# Tuning an antibody Fv against a YopX domain protein

An acidic surface mixed with nonpolar side chains poses a double problem: a binder must cover the oily patches without stranding charges away from water. The target here, a YopX protein domain-containing protein from Bacillales, presents such a site.

Target sequence: MREIRFRAWDNVADEMLYAGEDFDVIFMLGSSGIECTDVRNGSPSGDGIDSMEHLIYMQWTGLNDSNGDPIYEGDIVGCESNGVERYQKRVICYDIHQAKYKTVPRSTYYANAGHGGWTGYELRAECEVLGNIHENPELLEGKA

Starting Fv: VH: QVQLQESGPGLVKPSETLSLTCTVSGFSMSGYNWHWVRQAPGKGLEWLGVILVNGLWYYNTPFTSRLTISVDTSKNQFSLKLSSVTAADTAVYYCARSKRKDAFHWGQGTLVTVSS VL: EIVLTQSPDFQSVTPKEKVTITCRASQSVYNKLHWYQQKPDQSPKLLIKHATTRESGIPSRFSGSGSGTDFTLTINSLEAEDAATYYCQQSRKYPYTFGQGTKLEIK

Here is the predicted structure of the unmutated complex.
């Protein structure tokens, strides 16, 4: 059975929200897609709850990394290359044209953004999650 | 600097209900998570549960049948009730505040002794 | 439930020395790990939040490092007032949990 998990980046609060981990946040899937509601400002029944329309949603890839951490879309991972490249930082992207997750090198990530197609490598559990593009954008800047 | 103050009876008889109130001063309760934590004499810290100002709560598993946390925003207070107490419930009880997934800022603590 | 294991349980330390306390989580807590100092008959006091961020008013001799499952609190040049019990605490996932504590005494 395929397990489905989501997280969402709140770029106003600078906060990552994980579905099912935050009791004060409700993730909902409807005919219009996924949405997320912060229940702090209303009743638990949804009365007075504001929908958070600014969130950036990321799905779990179905794989965990070498440390057992789940690998999500938008994660920055460290991967050993197939003997051609040294350890590199890559971004986890969903390629809509091939319907799969890829590890995308830094230079290719910036070149491919915006079209749903990604040039990159097969995602494998041997990678290590180092952070993500929202909480740790510095990991894609230079050698850091 | 104390912005959270616990109050309530310092002595409770076995099988009765322990009842404490945390009074919040200098802060609006909205936008924060409100916690109870306890520490038995000479022991470590034990998280009991959390409440939001809208009444949404989460209790630690061992306490789900005995614990009630409630909030009264008109008084800027939240409270703890722990039913059917025993000597094992003797502890210093702390209230605390946090933001989501964030560190605690603690009240002063109050000792509650469960004794005949 | 996420178990936090601190090491050591107890340490007797000479002033001016460097002290290292570790906290290991049974599963990743990302950076949602915090360090508290507790002196006898006092409330816990926040030292370090989010693994590495020193709370306002905390002396620079205190620092935190680590992420995921392995975390360290460092006191660079221990002072007498640092004698206390130190706790790590995770806020990644309910129920929130604490390490068992590390007691520091001054020789």
């Amino acid at each position: 059975m395929r397990e489905i998990r989501f997280r969402a980046w709140d770029n106003v609060a600078d906060e990552m929200l994980y579905a099912g981990e935050d009791f004060d946040v409700i993730f909902m899937l409807g005919s219009s897609g996924i949405e997320c509601t912060d229940v702090r400002n209303g009743s638990p029944s949804g009365d007075g709850i504001d929908s958070m329309e600014h969130l950036i949603y990321m799905q779990w890839t179905g794989l965990n990394d070498s440390n057992g951490d789940p690998i999500y879309e938008g994660d920055i991972v460290g991967c050993e290359s197939n003997g051609v490249e040294r350890y590199q930082k890559r971004v986890i992207c969903y390629d809509i044209h091939q319907a799969k997750y890829k590890t995308v090198p830094r230079s290719t990530y910036y070149a491919n953004a915006g079209h749903g197609g990604w040039t990159g490598y097969e995602l494998r559990a041997e990678c290590e999650v180092l952070g993500n593009i929202h909480e740790n954008p510095e990991l894609l800047e230079g050698k850091a | 600097q104390v912005q959270l103050q616990e109050s309530g009876p310092g002595l409770v008889k076995p099988s009765e209900t322990l009842s404490l109130t945390c009074t919040v001063s200098g802060f609006s309760m909205s936008g924060y998570n409100w916690h109870w934590v306890r520490q038995a004499p000479g022991k470590g810290l034990e998280w009991l549960g959390v409440i939001l100002v809208n009444g949404l709560w989460y209790y630690n598993t061992p306490f789900t049948s005995r614990l009630t946390i409630s909030v009264d925003t008109s008084k800027n207070q939240f409270s703890l009730k722990l039913s059917s107490v025993t000597a094992a419930d003797t502890a210093v009880y702390y209230c605390a505040r946090s933001k989501r997934k964030d560190a605690f800022h603690w009240g002063q603590g109050t000792l509650v002794t469960v004794s005949s | 439930e996420i178990v936090l294991t601190q090491s050591p349980d107890f340490q007797s330390v000479t002033p001016k020395e460097k002290v290292t306390i570790t906290c290991r989580a049974s599963q990743s807590v990302y950076n949602k790990l915090h360090w508290y100092q507790q002196k006898p008959d006092q409330s816990p006091k926040l030292l370090i939040k989010h693994a590495t961020t020193r709370e306002s008013g905390i002396p620079s001799r205190f620092s935190g490092s680590g992420s995921g499952t392995d975390f360290t609190l460092t006191i660079n040049s221990l002072e007498a007032e640092d004698a206390a019990t130190y706790y790590c605490q995770q806020s990644r996932k309910y129920p929130y949990t604490f390490g068992q504590g590390t007691k520091l005494e001054i020789k």

Every verdict on binding, like every structure, comes from computation rather than measurement. Numbering is sequential along each chain, with no antibody scheme applied. Binder residues are marked VH or VL, and the baseline is the best design so far.

## 1. VH L52N

VH L52N is predicted to be a worse binder than the baseline. The CDR-H2 leucine rests against target F23, D24 and R40, while the asparagine variant cannot be placed reliably. A polar amide is probably a poor substitute for hydrocarbon beside a phenyl ring. Leucine stays.

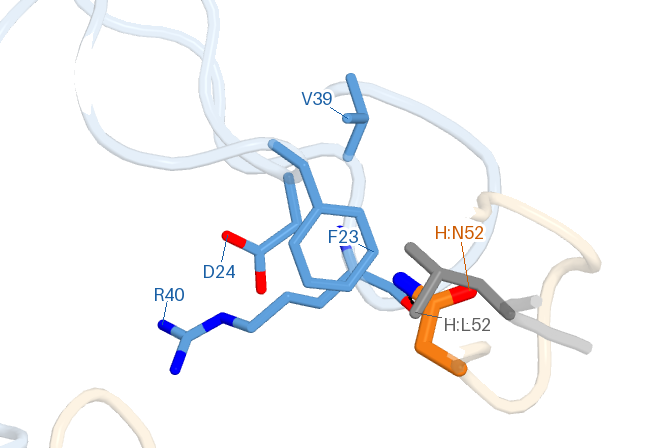
VH L52N with target F23, D24, V39 and R40, showing the old side chain in gray, the new in orange and target residues in blue. Here and below, any dashes link polar atoms that lie close in one sampled model; some don't hold up in repeat predictions, and the text doesn't count them.

## 2. VH N33Y

Introduced into CDR-H1, VH N33Y improves the predicted affinity. Asparagine only grazes target D24 and R40. Tyrosine lies against both, reaches target F23 and hydrogen-bonds to D24, suggesting that the larger side chain fills a gap while satisfying a polar partner.

Nearby, VH R100 trades a salt bridge with target D38 for one with D22 and hydrogen-bonds to the target M16 backbone. The VL S28 backbone gains a hydrogen bond to target D69, and VH L52 loses touch with target D24. The mutation joins the baseline.

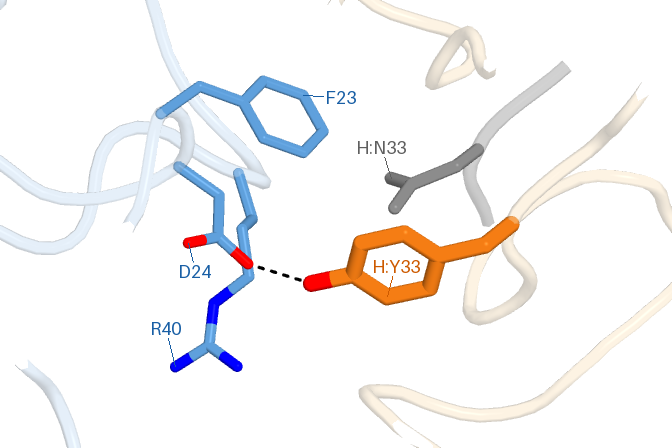
VH N33Y with target F23, D24 and R40.

## 3. VH R100F

After VH R100F, the Fv is expected to bind more loosely. This CDR-H3 arginine forms salt bridges with target D22 and D24, touches E15 and hydrogen-bonds to the M16 backbone, though it also sits near the like charge of target R40. The variant has no dependable pose. Removing that repulsion apparently does not repay the loss of the polar bonds, so arginine stays.

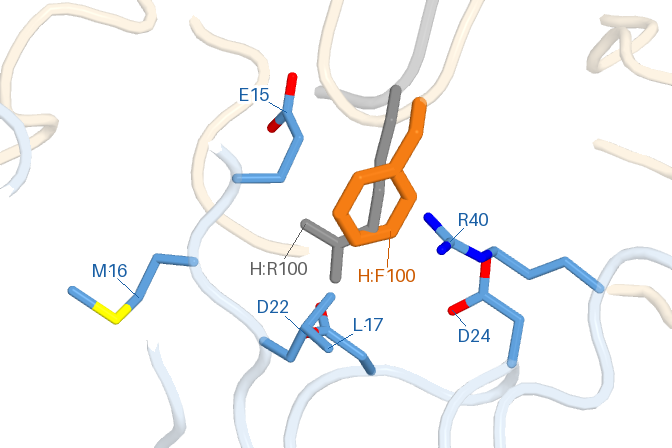
VH R100F with target E15, M16, D22, D24 and R40.

## 4. VL R92Y

Modelled binding under VL R92Y is impaired. In CDR-L3, the arginine leans on target Y18 and forms a salt bridge with E21. Tyrosine could in principle meet the ring but cannot supply the charge, a plausible cause given no trustworthy model of the new contacts. The baseline is unchanged.

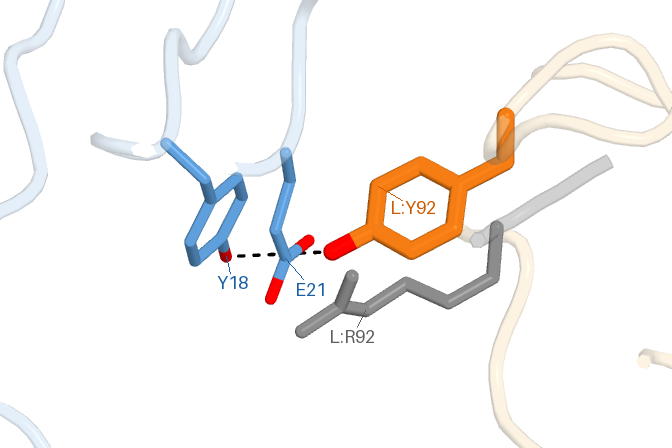
VL R92Y with target Y18 and E21.

## 5. VH R100L

If we introduce VH R100L, the prediction is much looser binding. Leucine cannot reproduce the arginine's bonds to target D22, D24 and the M16 backbone, and no reliable pose emerges. Together with round 3, this suggests that the acidic cluster disfavors nonpolar side chains, whether aromatic or aliphatic. Arginine is kept.

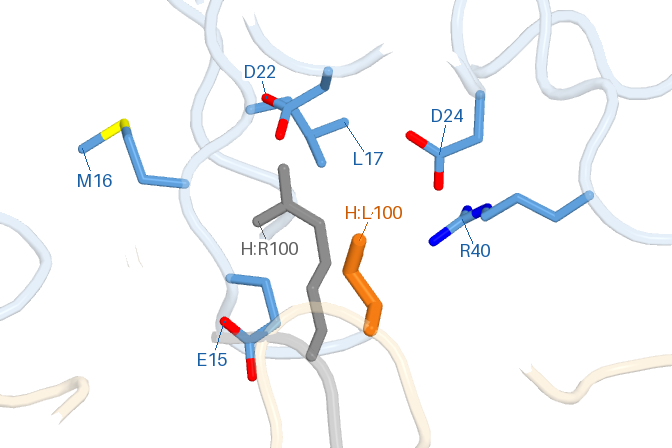
VH R100L with target E15, M16, D22, D24 and R40.

## 6. VH L56P

The VH L56P variant is computed to bind the target less well than the baseline. The CDR-H2 leucine covers target F23 and V39, a natural hydrophobic match. Proline has less reach and constrains the backbone; either could matter, but the variant's placement is too uncertain to tell. The mutation is dropped.

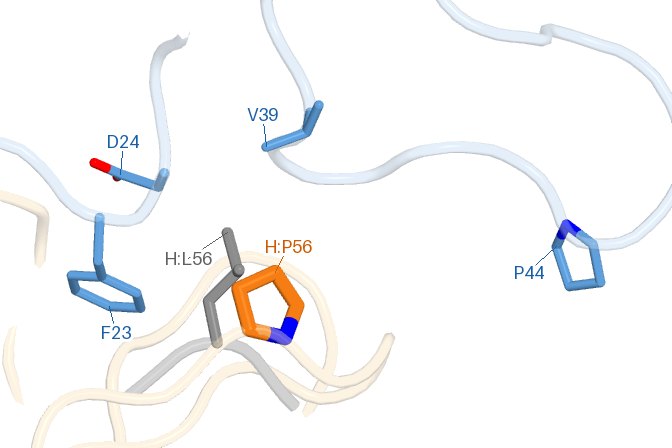
VH L56P with target F23, D24, V39 and P44.

## 7. VH L52E

VH L52E compromises the predicted affinity. In the current baseline, leucine contacts target F23 and R40. Glutamate might have paired with that arginine, but the model settles on no clear arrangement. As in round 1, the likely cost is lost nonpolar packing, perhaps compounded here by repulsion from target D24. Leucine remains.

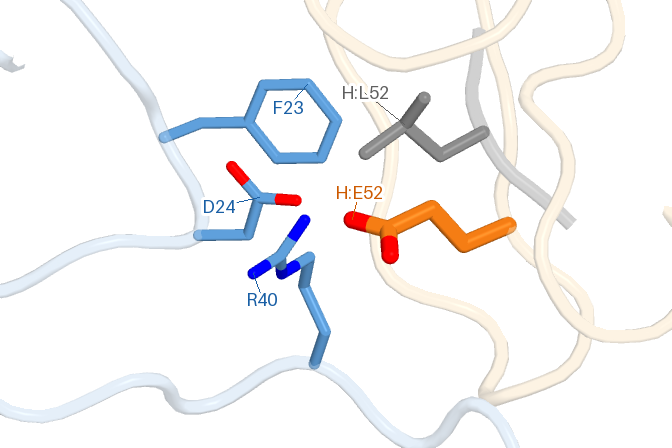
VH L52E with target F23, D24 and R40.

## 8. VH L56F

After VH L56F, the Fv is predicted to bind far more loosely. Phenylalanine is hydrophobic like the leucine that meets target F23 and V39, yet it yields no credible pose. With proline also losing ground, the position seems to need leucine's size and shape as well as its oiliness. The baseline stands.

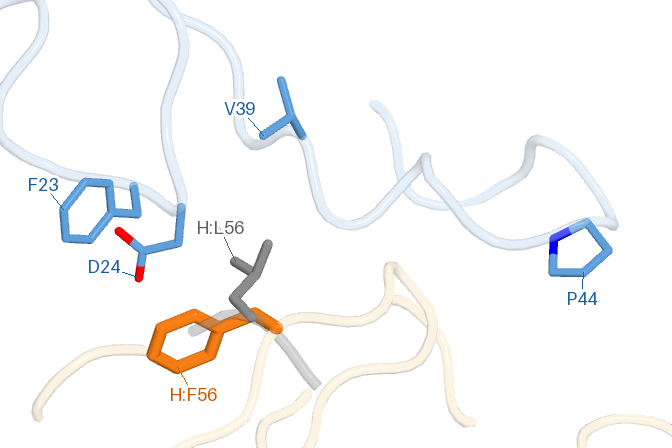
VH L56F with target F23, D24, V39 and P44.

## 9. VH Y33H

Computed binding is weakened under VH Y33H. Tyrosine spans target F23, D24 and R40 and hydrogen-bonds to D24, whereas the histidine's contacts cannot be assigned with confidence. Like the original asparagine, histidine may be too short to provide both the packing and the bond. Tyrosine is retained.

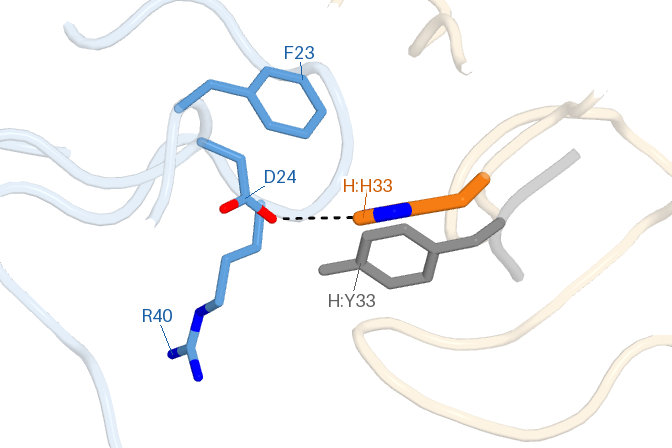
VH Y33H with target F23, D24 and R40.

## 10. VH Y58K

If we introduce VH Y58K, we see tighter predicted binding. The CDR-H2 tyrosine touches target F23, while the lysine makes no persistent target contact in this round's model. The contacts do not explain the gain, although extra positive charge may suit an acidic target. The mutation is carried forward.

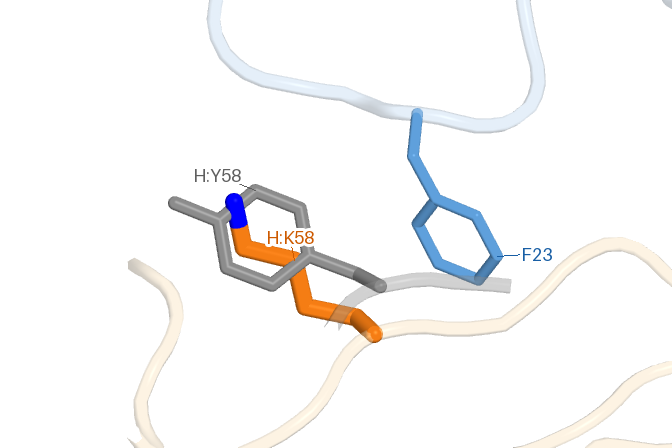
VH Y58K with target F23.

## 11. VL Q27R

The VL Q27R variant is predicted to be a far better binder than the baseline. The CDR-L1 glutamine simply rests on target D69. Arginine keeps that contact, adds a salt bridge to it and hydrogen-bonds to the target N67 backbone.

Elsewhere, VH K101 now touches target E15, VL Y30 meets target D14, and VL K32 hydrogen-bonds to the D14 backbone. The long cationic side chain plausibly anchors its loop and helps the neighbors settle. This variant becomes the baseline.

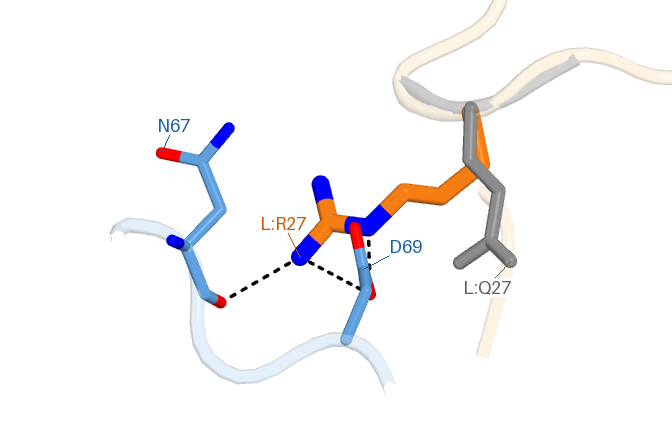
VL Q27R with target N67 and D69, the old binder overlaid on the new pose.

## 12. VH N54L

Placed in CDR-H2, VH N54L severely reduces the modelled affinity. Asparagine hydrogen-bonds to the backbone of target V39, R40 and G42 and touches P44. Leucine, with no polar side-chain group, merely lies against target G42 and S43.

The pose also shifts. VH L52 exchanges target R40 for D24, VH L56 loses target P44, and VH R100 swaps its bridge to target D38 for D22. The amide probably holds the Fv in register with this target loop, and it stays.

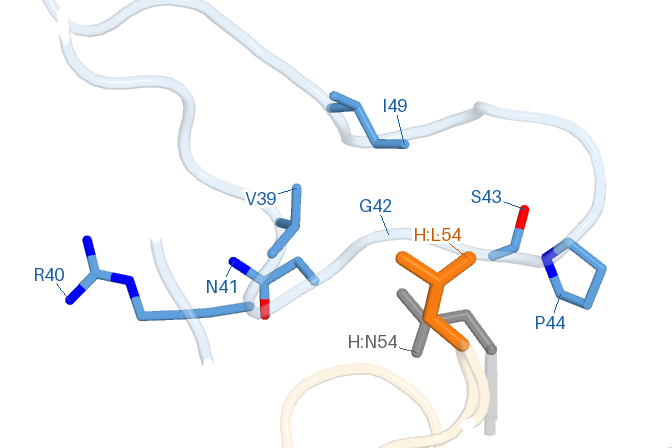
VH N54L with target V39, R40, G42, S43 and P44.

## 13. VL K93V

After VL K93V, much weaker binding is expected. The CDR-L3 lysine lies along target Y18 and forms a salt bridge with E21, while valine finds no lasting contact, presumably lacking both reach and charge. Packing is also lost between VH Y33 and target R40, VH L56 and target V39, and VH K101 and target E15. Lysine is kept.

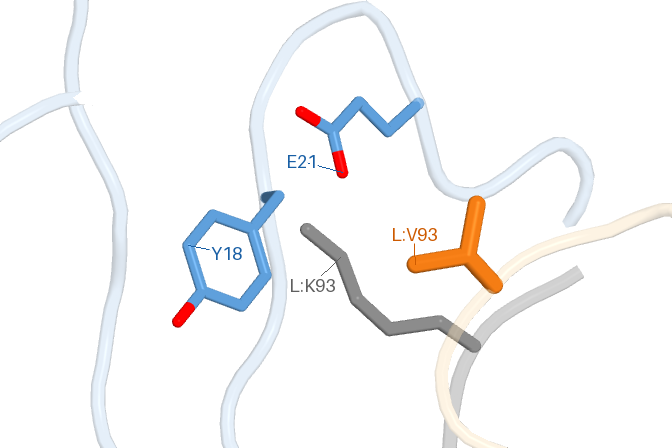
VL K93V with target Y18 and E21.

## 14. VL R92N

Predicted binding under VL R92N is greatly impaired. In this baseline, the arginine hydrogen-bonds to target Y18 and sits against E135 in a salt bridge. The shorter, neutral asparagine holds no stable contact. Although the acidic partner differs from round 4, both results point to a need for a long, positive side chain. Arginine remains.

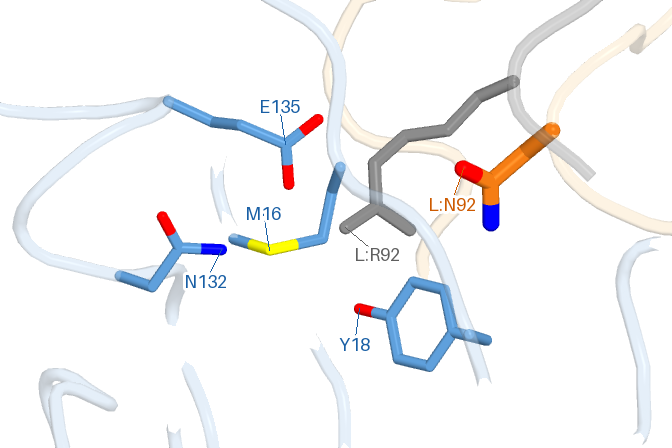
VL R92N with target M16, Y18, N132 and E135.

## The resulting design

The best design overall carries VH N33Y/Y58K and VL Q27R. Its interface is modelled with confidence, and it is predicted to bind far better than the start.

Final Fv: VH: QVQLQESGPGLVKPSETLSLTCTVSGFSMSGYYWHWVRQAPGKGLEWLGVILVNGLWKYNTPFTSRLTISVDTSKNQFSLKLSSVTAADTAVYYCARSKRKDAFHWGQGTLVTVSS VL: EIVLTQSPDFQSVTPKEKVTITCRASRSVYNKLHWYQQKPDQSPKLLIKHATTRESGIPSRFSGSGSGTDFTLTINSLEAEDAATYYCQQSRKYPYTFGQGTKLEIK

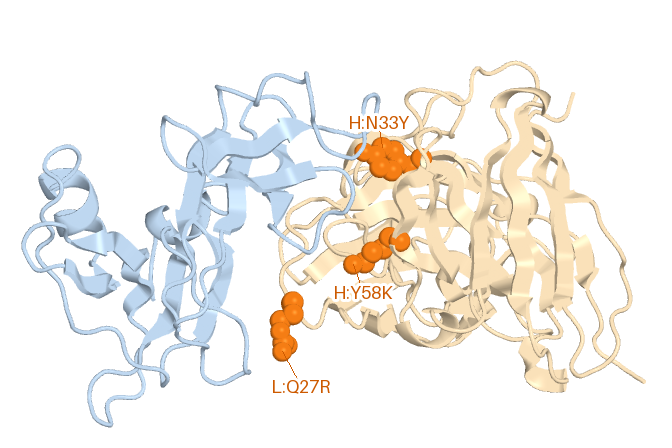
The whole final complex, with the target in pale blue, the binder in pale orange and side chains that differ from the start as orange spheres.

## What this target wants

The predictions favor a fitted nonpolar cover over target F23, with tyrosine at VH 33 and leucines at VH 52 and 56. VH V50 and VL Y94 also contribute contacts but are untested. Beside this patch, asparagine at VH 54 supplies hydrogen bonds to the backbone of the target's V39–G42 loop.

Around that core, the models favor long, positive side chains facing target acids: VH R100 at D24 and D38, VL R27 at D69, VL R92 at E135, and VL K93 at E21. Lysine is also preferred to tyrosine at VH 58, where it touches target F23 in the final model, though the reason is unclear.

The predictions argue against neutralizing these salt bridges, putting polar groups at VH 52, shortening VH 33, replacing the VH 54 amide with hydrocarbon, or placing proline or phenylalanine at VH 56.